# Nanobody recognition of a Paenibacillus DUF6188 family protein

A protein surface that mixes carboxylates with exposed nonpolar side chains poses a double problem: a binder must cover the nonpolar groups without stripping water from charges that it cannot pair. The site examined here, on a DUF6188 family protein from Paenibacillus, presented such a mixture across its strands and loops.

Target sequence, possibly a single domain: MQRNTSNINFVSVIGQKVNEINRMYPILILDDGHLTIECPWRLRKGNRVIVGQPETKIEDKKDKAFLEFEEALVGNTIKDIIHYEDISDLSVAFDGDVYLDLFHDSSWYEGWQLQGPGSFFVVSTPGGGYSHWKED

Starting nanobody (VHH): QVKLEESGGGLVQAGGSLRLSCAASGRIFKIFPMGWFRQTPGKERELVAAINRGSGSTHYADSVKGRFTISRDNAKSTVYLQMNSLKPEDTAVYYCAAMLGPNRPVYWGPGTQVTVSS

Predicted complex (target, then binder):
Amino acid sequence: MQRNTSNINFVSVIGQKVNEINRMYPILILDDGHLTIECPWRLRKGNRVIVGQPETKIEDKKDKAFLEFEEALVGNTIKDIIHYEDISDLSVAFDGDVYLDLFHDSSWYEGWQLQGPGSFFVVSTPGGGYSHWKED
Amino acid sequence: QVKLEESGGGLVQAGGSLRLSCAASGRIFKIFPMGWFRQTPGKERELVAAINRGSGSTHYADSVKGRFTISRDNAKSTVYLQMNSLKPEDTAVYYCAAMLGPNRPVYWGPGTQVTVSS
């Protein structure tokens, strides 16, 4: 079964560099925007998982997990973004065959927010929908 | 490492004015709406004023409307809070914050004390 992608135009976000990461949610701080992650995630190279959100929830593993996450992403550049509109999963491709997958998993909470240049903004909404604003 | 730093606090008499400044890292300033919160001992921090990125639309708590003005200087990556007609009730530690949305702070400054004497 093939998953449908949304018709959101991510061109203004493609090419953005990750400058730093706030571990709180986490938040990726981009050149002009941010990706805030409040849902399950995994970081992979190709089809191999490098680190995922569960490792950040384990006291004696969390620092190493965030260091691996930061090492792969800080200084890296967004190459492509795929938004699966059925439940608002998001896949962000970076240089170096690195992918960050986000999984909307809440009927009560937002999952992720992507802010780009100008008024570009996308949020995954409770239940797996989304809201989208773009610069005219 | 400090992303936001307030200055301009101090002692002022009731009816007086004071201007707070918040120096922000340029990227945080560009990306996030900015706000001022205040806290009195024993209470939670409360939002006083907020300003959106870019065009700078503003929002104020009812208790300060008409007396306080938030503004931004994008070239200096600085947010200001002009406080006029100060009352003893305005005495608090004032914090600069960068926010994800209304009343959702994600970066804080260390705070600056404002004391309004009667």
């Amino acid at each position: 079964m093939q998953r449908n992608t949304s018709n959101i135009n991510f061109v203004s976000v493609i090419g953005q560099k990750v400058n730093e990461i706030n571990r709180m949610y986490p938040i990726l701080i981009l050149d002009d925007g941010h990706l805030t992650i409040e849902c399950p995630w995994r970081l992979r190279k190709g089809n191999r998982v490098i680190v995922g959100q569960p490792e950040t929830k384990i006291e004696d593993k969390k620092d190493k997990a965030f260091l691996e996450f930061e090492e792969a992403l800080v200084g890296n550049t967004i190459k492509d973004i795929i938004h699966y509109e059925d439940i608002s999963d998001l896949s962000v491709a970076f240089d170096g065959d690195v992918y960050l997958d986000l999984f909307h998993d809440s009927s009560w909470y937002e999952g992720w927010q992507l802010q780009g240049p100008g008024s570009f903004f996308v949020v995954s909404t409770p239940g797996g929908g989304y809201s989208h604003w773009k610069e005219d | 490492q400090v992303k936001l730093e307030e200055s301009g606090g101090g002692l002022v008499q009731a009816g007086g004015s004071l201007r707070l400044s918040c120096a922000a890292s340029g990227r945080i300033f560009k990306i996030f709406p900015m706000g001022w919160f205040r806290q009195t001992p024993g209470k939670e921090r409360e939002l006083v004023a907020a300003i959106n990125r870019g065009s700078g639309s503003t929002h104020y708590a009812d208790s300060v409307k008409g007396r306080f003005t938030i503004s931004r200087d994008n070239a200096k990556s600085t947010v200001y809070l002009q406080m006029n007609s100060l009352k003893p009730e305005d005495t608090a530690v004032y914090y600069c914050a960068a926010m994800l949305g209304p009343n959702r702070p994600v970066y804080w400054g260390p705070g600056t004390q404002v004391t309004v004497s009667s």

All structures and changes in binding came from computational prediction, not measurement. Each mutant was compared with the parent sequence, meaning the best design up to that point. Changes were made only in the nanobody, and numbering is sequential along each chain rather than by antibody convention.

## CDR1 and the target's aspartate pair

K30R in CDR1, with M99L and N103F in CDR3, was predicted to diminish binding. Arg30 kept the lysine's salt bridge to target Asp32 and added a hydrogen bond to the backbone of target Asp31, while positions 99 and 103 made no steady contact before or after. Elsewhere, binder Lys3 lost its salt bridge to target Glu20, and binder Leu100 left target Thr36, losses that may have outweighed the new bond.

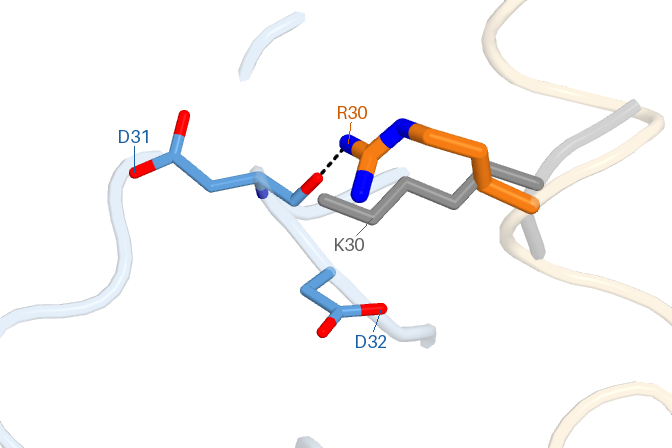
K30R beside target Asp31 and Asp32, with the old side chain in gray, the new one in orange and target residues in blue. Throughout, dashed lines are the polar contacts of just the one model drawn; a bond that most other predictions lack is treated as absent in the text.

Predicted affinity fell sharply with R27L in CDR1 and Y107M in CDR3. Binder Arg27 had lain against target Asn19 and Ile29, hydrogen-bonded to Asn19 and the Asp31 backbone, and paired with the Asp31 charge. Binder Tyr107 had hydrogen-bonded to target Asn22. Neither new side chain could donate such bonds, which may explain why the mutant could not be placed reliably.

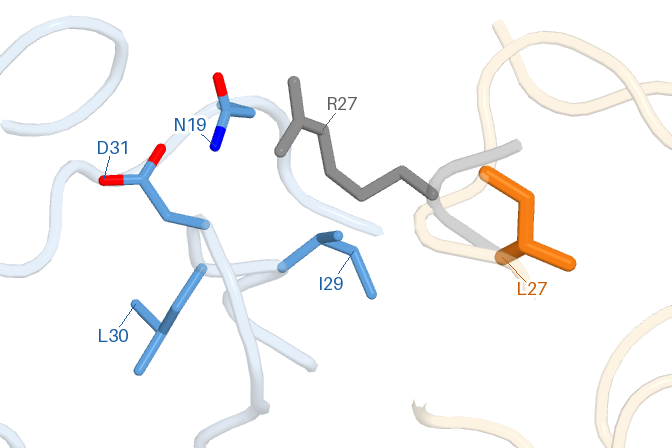
R27L superimposed on the parent pose, near target Asn19, Ile29 and Asp31.

The mutant carrying R27Y and, in CDR2, R53S was predicted to bind far worse. Its orientation was uncertain, but it lacked two arginines that had formed salt bridges with target Asp31 and Asp32, respectively. Losing positive charge plausibly suited this acidic loop poorly.

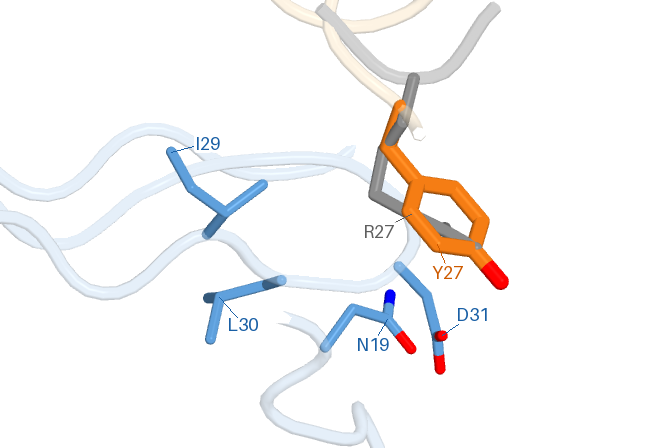
R27Y with target Asn19, Ile29, Leu30 and Asp31.

## CDR2, the target's C terminus and neighboring contacts

G54L and S57R, both in CDR2, were predicted to boost binding, and both entered the parent sequence. Leu54 rested against target Ser119, where glycine had made no steady contact; position 57 remained unengaged. Binder Asn52 and Ser55 gained hydrogen bonds to target Asp136, and binder Arg53 switched its salt bridge from target Asp32 to Glu135, although binder Tyr107 lost its hydrogen bond to target Asn22. Closer engagement of the acidic C terminus probably contributed.

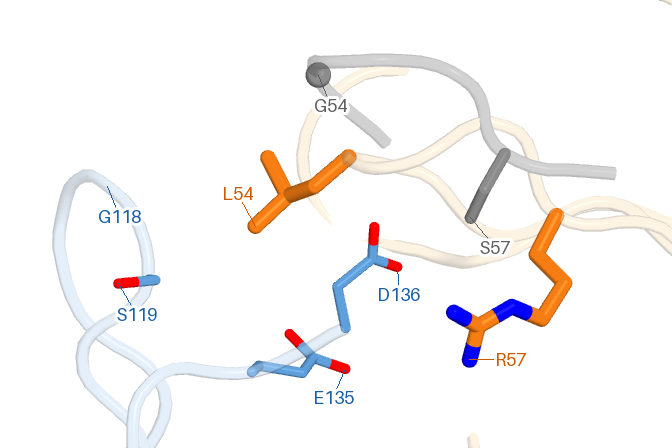
G54L and S57R with target Gly118, Ser119, Glu135 and Asp136.

M99L and V106I in CDR3 left predicted affinity essentially unchanged and were not retained. Ile106 kept valine's backbone hydrogen bond to target Asn22 and its contact with Ile27, but not with Met24. Position 99 still had no partner. Binder Asn52 and Ser55 lost hydrogen bonds to target Asp136 without evident net cost.

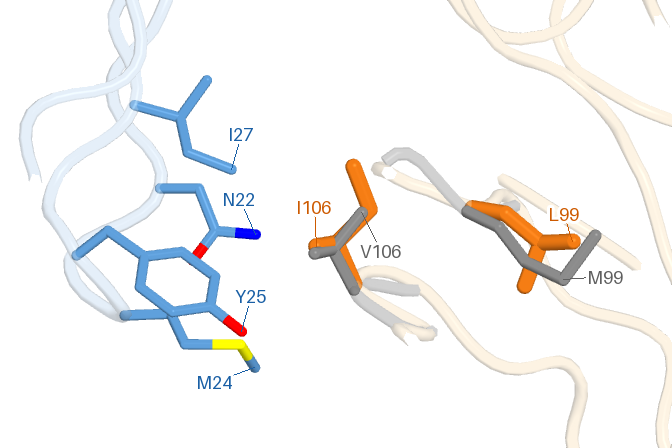
V106I and M99L with target Asn22, Met24, Tyr25 and Ile27.

Combining R53I in CDR2 with R104Y in CDR3 was expected to hurt severely. Binder Arg53 had contacted target Gln115, Gly118 and Glu135, and binder Arg104 had paired with target Glu38. No dependable complex emerged, perhaps because two salt bridges were removed together.

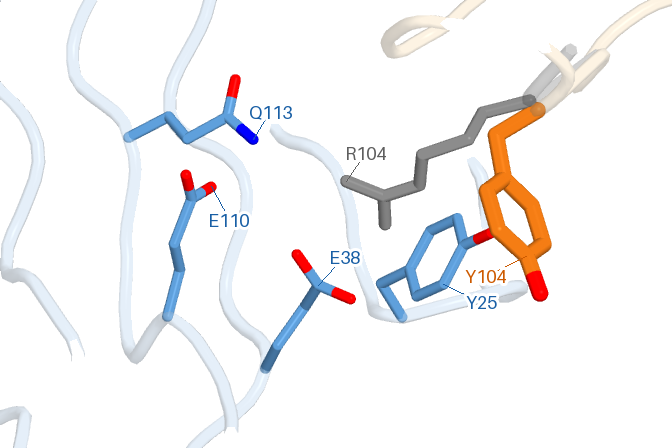
R104Y overlaid on the parent pose, with target Tyr25, Glu38, Glu110 and Gln113.

With R53E, S55T and G56L in CDR2, predicted affinity was much lower. Glu53 only grazed target Gln115 and put a negative charge where arginine had paired with target Glu135, suggesting repulsion. Thr55 lacked serine's bonds to target Asp136, and position 56 remained unengaged. Binder Asn52 also lost its bond to target Asp136, and binder Leu54 left target Ser119.

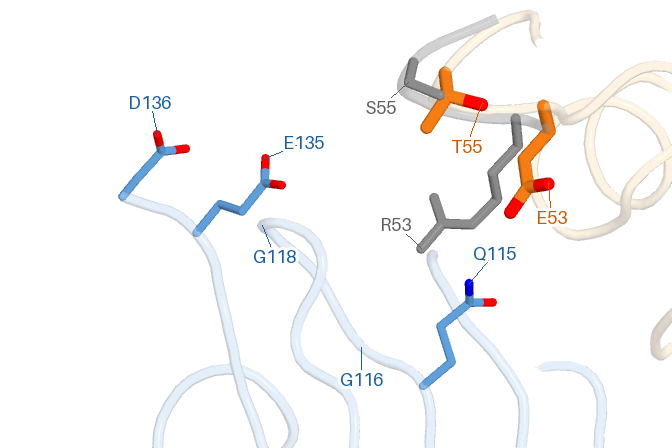
R53E and S55T near target Gln115, Gly118, Glu135 and Asp136.

## The strand surface and its edges

R27H with F32S in CDR1 was predicted to diminish binding greatly. In the parent sequence, Arg27 had covered target Asn19 and Ile29, and Phe32 had covered target Ile29 and His34. The mutant had no reliable placement, possibly because shorter side chains left this patch exposed.

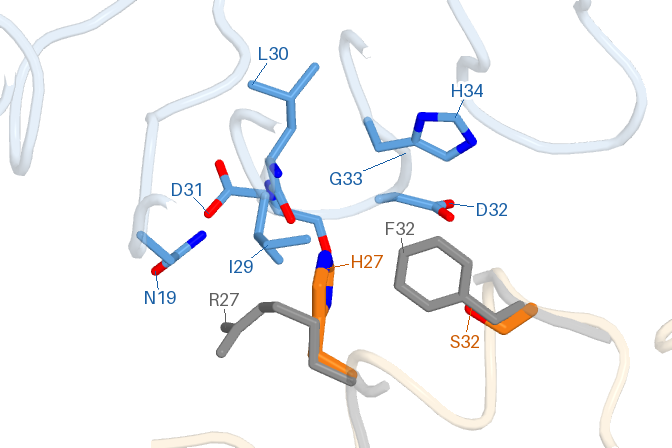
R27H and F32S superimposed on the parent pose, near target Asn19, Ile29 and His34.

Predicted affinity rose with P102I, N103G and V106I in CDR3, and all three were carried forward. Ile106 contacted target Asn22, Met24 and Ile27 as valine had, while positions 102 and 103 stayed out of steady contact. Binder Arg53 lost its salt bridge to target Glu135, and binder Ser55 loosened from target Asp136. The contacts did not explain the gain; altered loop shape was one possibility.

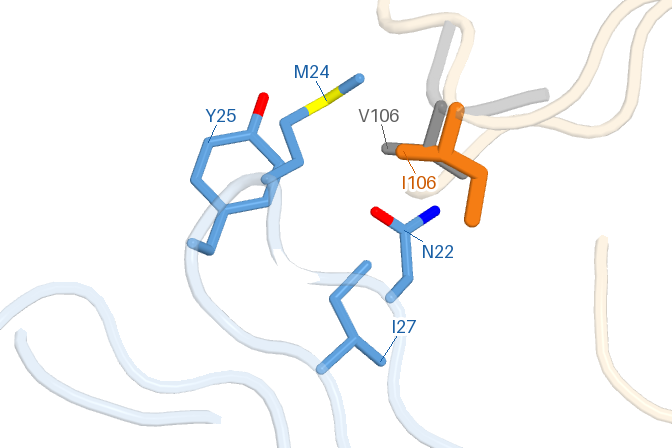
V106I with target Asn22, Met24, Tyr25 and Ile27.

S55D in CDR2 and Y107D in CDR3 gave a mutant predicted to bind far worse. Binder Tyr107 had hydrogen-bonded to target Glu20 and leaned on Asn22, whereas binder Ser55 had only brushed target Asp136. Neither aspartate made steady contact, consistent with repulsion by those carboxylates. A new hydrogen bond from binder Arg53 to target Gln115 did not compensate.

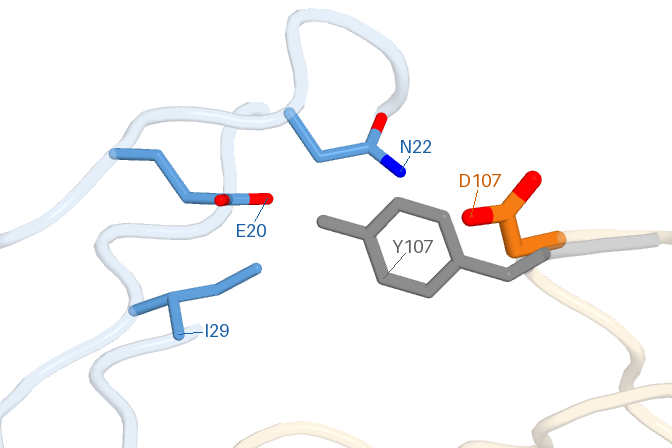
Y107D near target Glu20, Asn22 and Ile29.

I31A, L54I and Y107F, one in each CDR, were expected to hurt substantially. Ala31 still touched target Gly33 but lost isoleucine's contact with His34 and backbone bond to Gln115. Ile54 lay against target Gly118 instead of Ser119. Phe107 contacted target Asn22 and Ile27 but lacked the hydroxyl for bonding to Glu20. Binder Lys3, Leu100 and Ile106 also lost contacts, so the apparent damage was widespread.

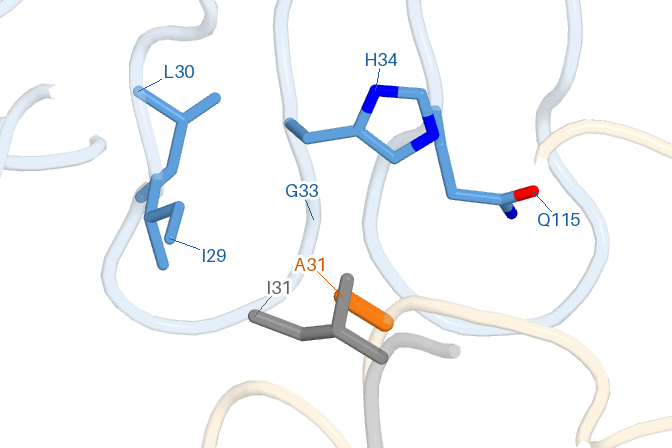
I31A near target Gly33, His34 and Gln115.

For N52K in CDR2 with L100A in CDR3, predicted affinity was far lower. Binder Asn52 had touched target Asp136, and binder Leu100 had nestled among target Tyr25, Ile27 and Thr36. Alanine was probably too small to span that patch, but no trustworthy pose was obtained, and the lysine's effect could not be separated.

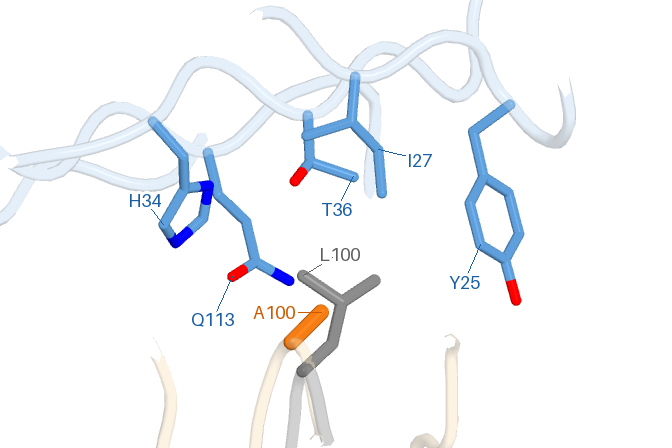
L100A near target Tyr25, Ile27 and Thr36.

The CDR3 changes R104P and I106V were predicted to diminish binding sharply. Pro104 scarcely reached target Tyr25 and could not replace arginine's salt bridge to Glu38. Val106 retained target Asn22 and Ile27 but lost Met24. Binder Leu100 and Tyr107 lost packing against target Thr36 and Asn22, respectively, suggesting a wider disturbance of the loop.

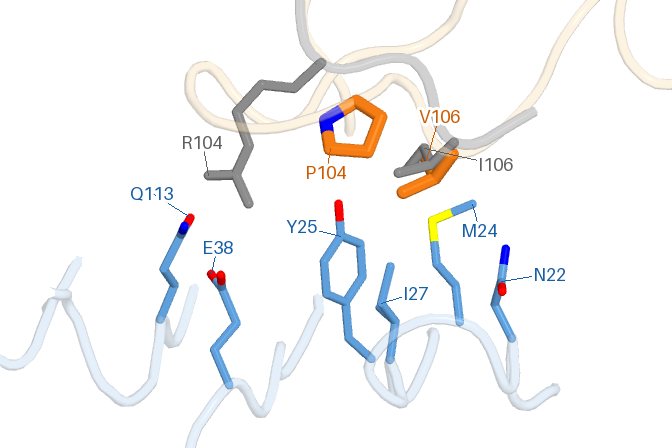
I106V and R104P near target Asn22, Met24, Tyr25 and Glu38.

## The polar rim

N52Q in CDR2 and G101D in CDR3 were expected to help, and both joined the parent sequence. Gln52 touched target Asp136 as asparagine had, while Asp101 formed a salt bridge to target Lys134 where glycine had no partner. Binder Arg27 gained hydrogen bonds to the backbone of target Leu30 and Asp31, and binder Arg53 gained one to target Gln115, although binder Leu100 left target Ile27. The new charge pair was a plausible contributor but was not tested alone.

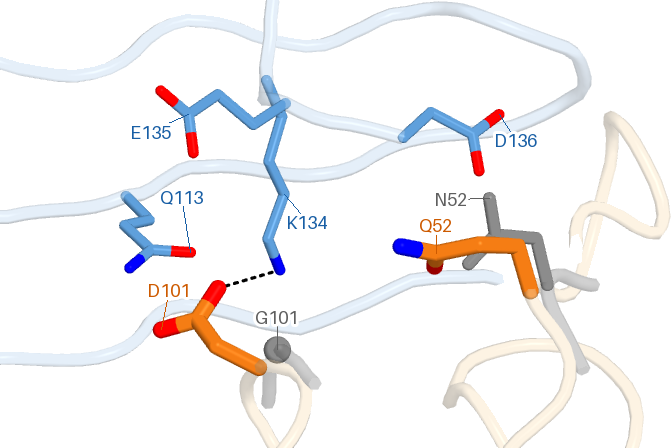
N52Q and G101D with target Gln113, Lys134, Glu135 and Asp136.

Predicted affinity fell steeply with R27K in CDR1 and S55L in CDR2. Lys27 touched target Asn19 and Asp31 but lost arginine's contact with Ile29 and its bonds to the target backbone, despite keeping the charge. Leu55 lost serine's bonds to target Asp136. Binder Lys3 also lost its salt bridge to target Glu20, and binder Leu100 its backbone bond to target Lys134.

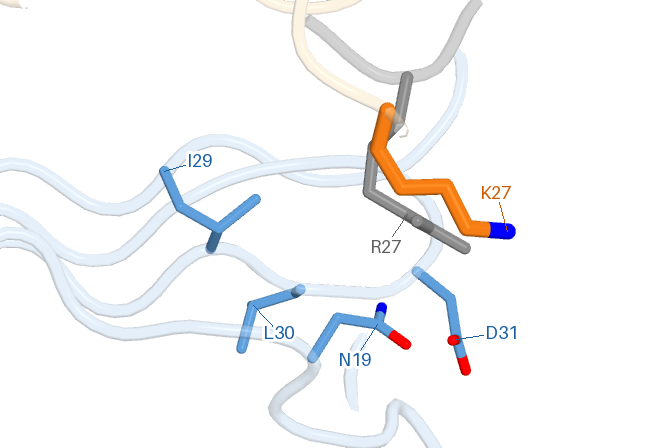
R27K with target Asn19, Ile29, Leu30 and Asp31.

The CDR1 mutant with R27F and I28L was predicted to bind much worse. Its position on the target was unresolved. Binder Ile28 had made no steady contact, and phenylalanine could not reproduce the bonds from Arg27 to target Leu30 and Asp31. Arginine's combination of reach and hydrogen-bond donors may have mattered, although an effect of Leu28 on loop shape was not excluded.

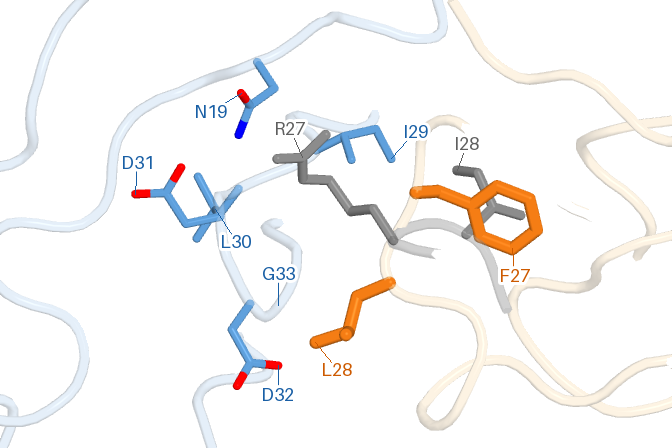
R27F and I28L overlaid on the parent pose, near target Asn19, Ile29, Leu30 and Asp31.

Q52N and L54G in CDR2, with I106V in CDR3, restored three starting residues and were expected to hurt greatly. Asn52 only skimmed target Asp136, and Gly54 lost leucine's contact with target Ser119. Val106 added contacts with target Met24 and Tyr25, but binder Arg27 lost its bonds to the target backbone and binder Ser55 its backbone bond to target Asp136. The extra packing apparently did not offset these losses.

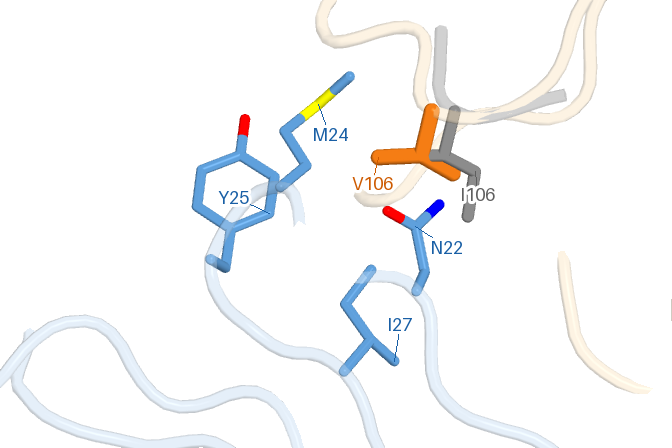
I106V with target Asn22, Met24, Tyr25 and Ile27.

## The whole interface

The best design carried N52Q, G54L, S57R, G101D, P102I, N103G and V106I. It was predicted to bind far better than the starting nanobody, and its interface was modelled with confidence.

Final sequence: QVKLEESGGGLVQAGGSLRLSCAASGRIFKIFPMGWFRQTPGKERELVAAIQRLSGRTHYADSVKGRFTISRDNAKSTVYLQMNSLKPEDTAVYYCAAMLDIGRPIYWGPGTQVTVSS

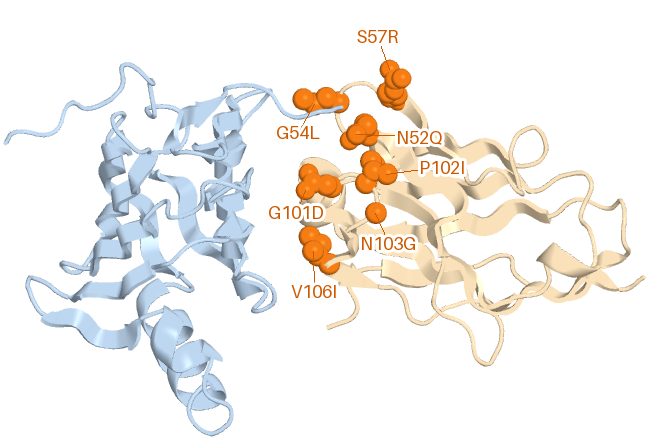
The final complex, with the target in pale blue, the binder in pale orange and side chains that differ from the start as orange spheres.

The predictions favored substantial nonpolar side chains over the strands: binder Ile31 and Phe32 around target Ile29 and His34, binder Leu100 on target Tyr25 and Thr36, and binder Ile106 on target Ile27, although isoleucine was not shown to surpass valine by itself. Binder Tyr107 supplied a ring against target Asn22 and a hydroxyl for Glu20.

Around this center, they favored complementary charges, with binder Lys3, Lys30, Arg104 and Asp101 facing target Glu20, Asp32, Glu38 and Lys134, respectively. Binder Arg27 and Arg53 offered both packing and hydrogen bonds. In CDR2, Leu54 rested on target Ser119, while polar Gln52 and small, hydroxyl-bearing Ser55 engaged target Asp136.

The predictions disfavored mutants that replaced binder Arg27, Arg53, Arg104 or Tyr107, shrank Ile31, Phe32, Leu54 or Leu100, or placed carboxylates at positions 53, 55 or 107, near the target's own. Because every mutant combined changes, these preferences remained inferences for any single position.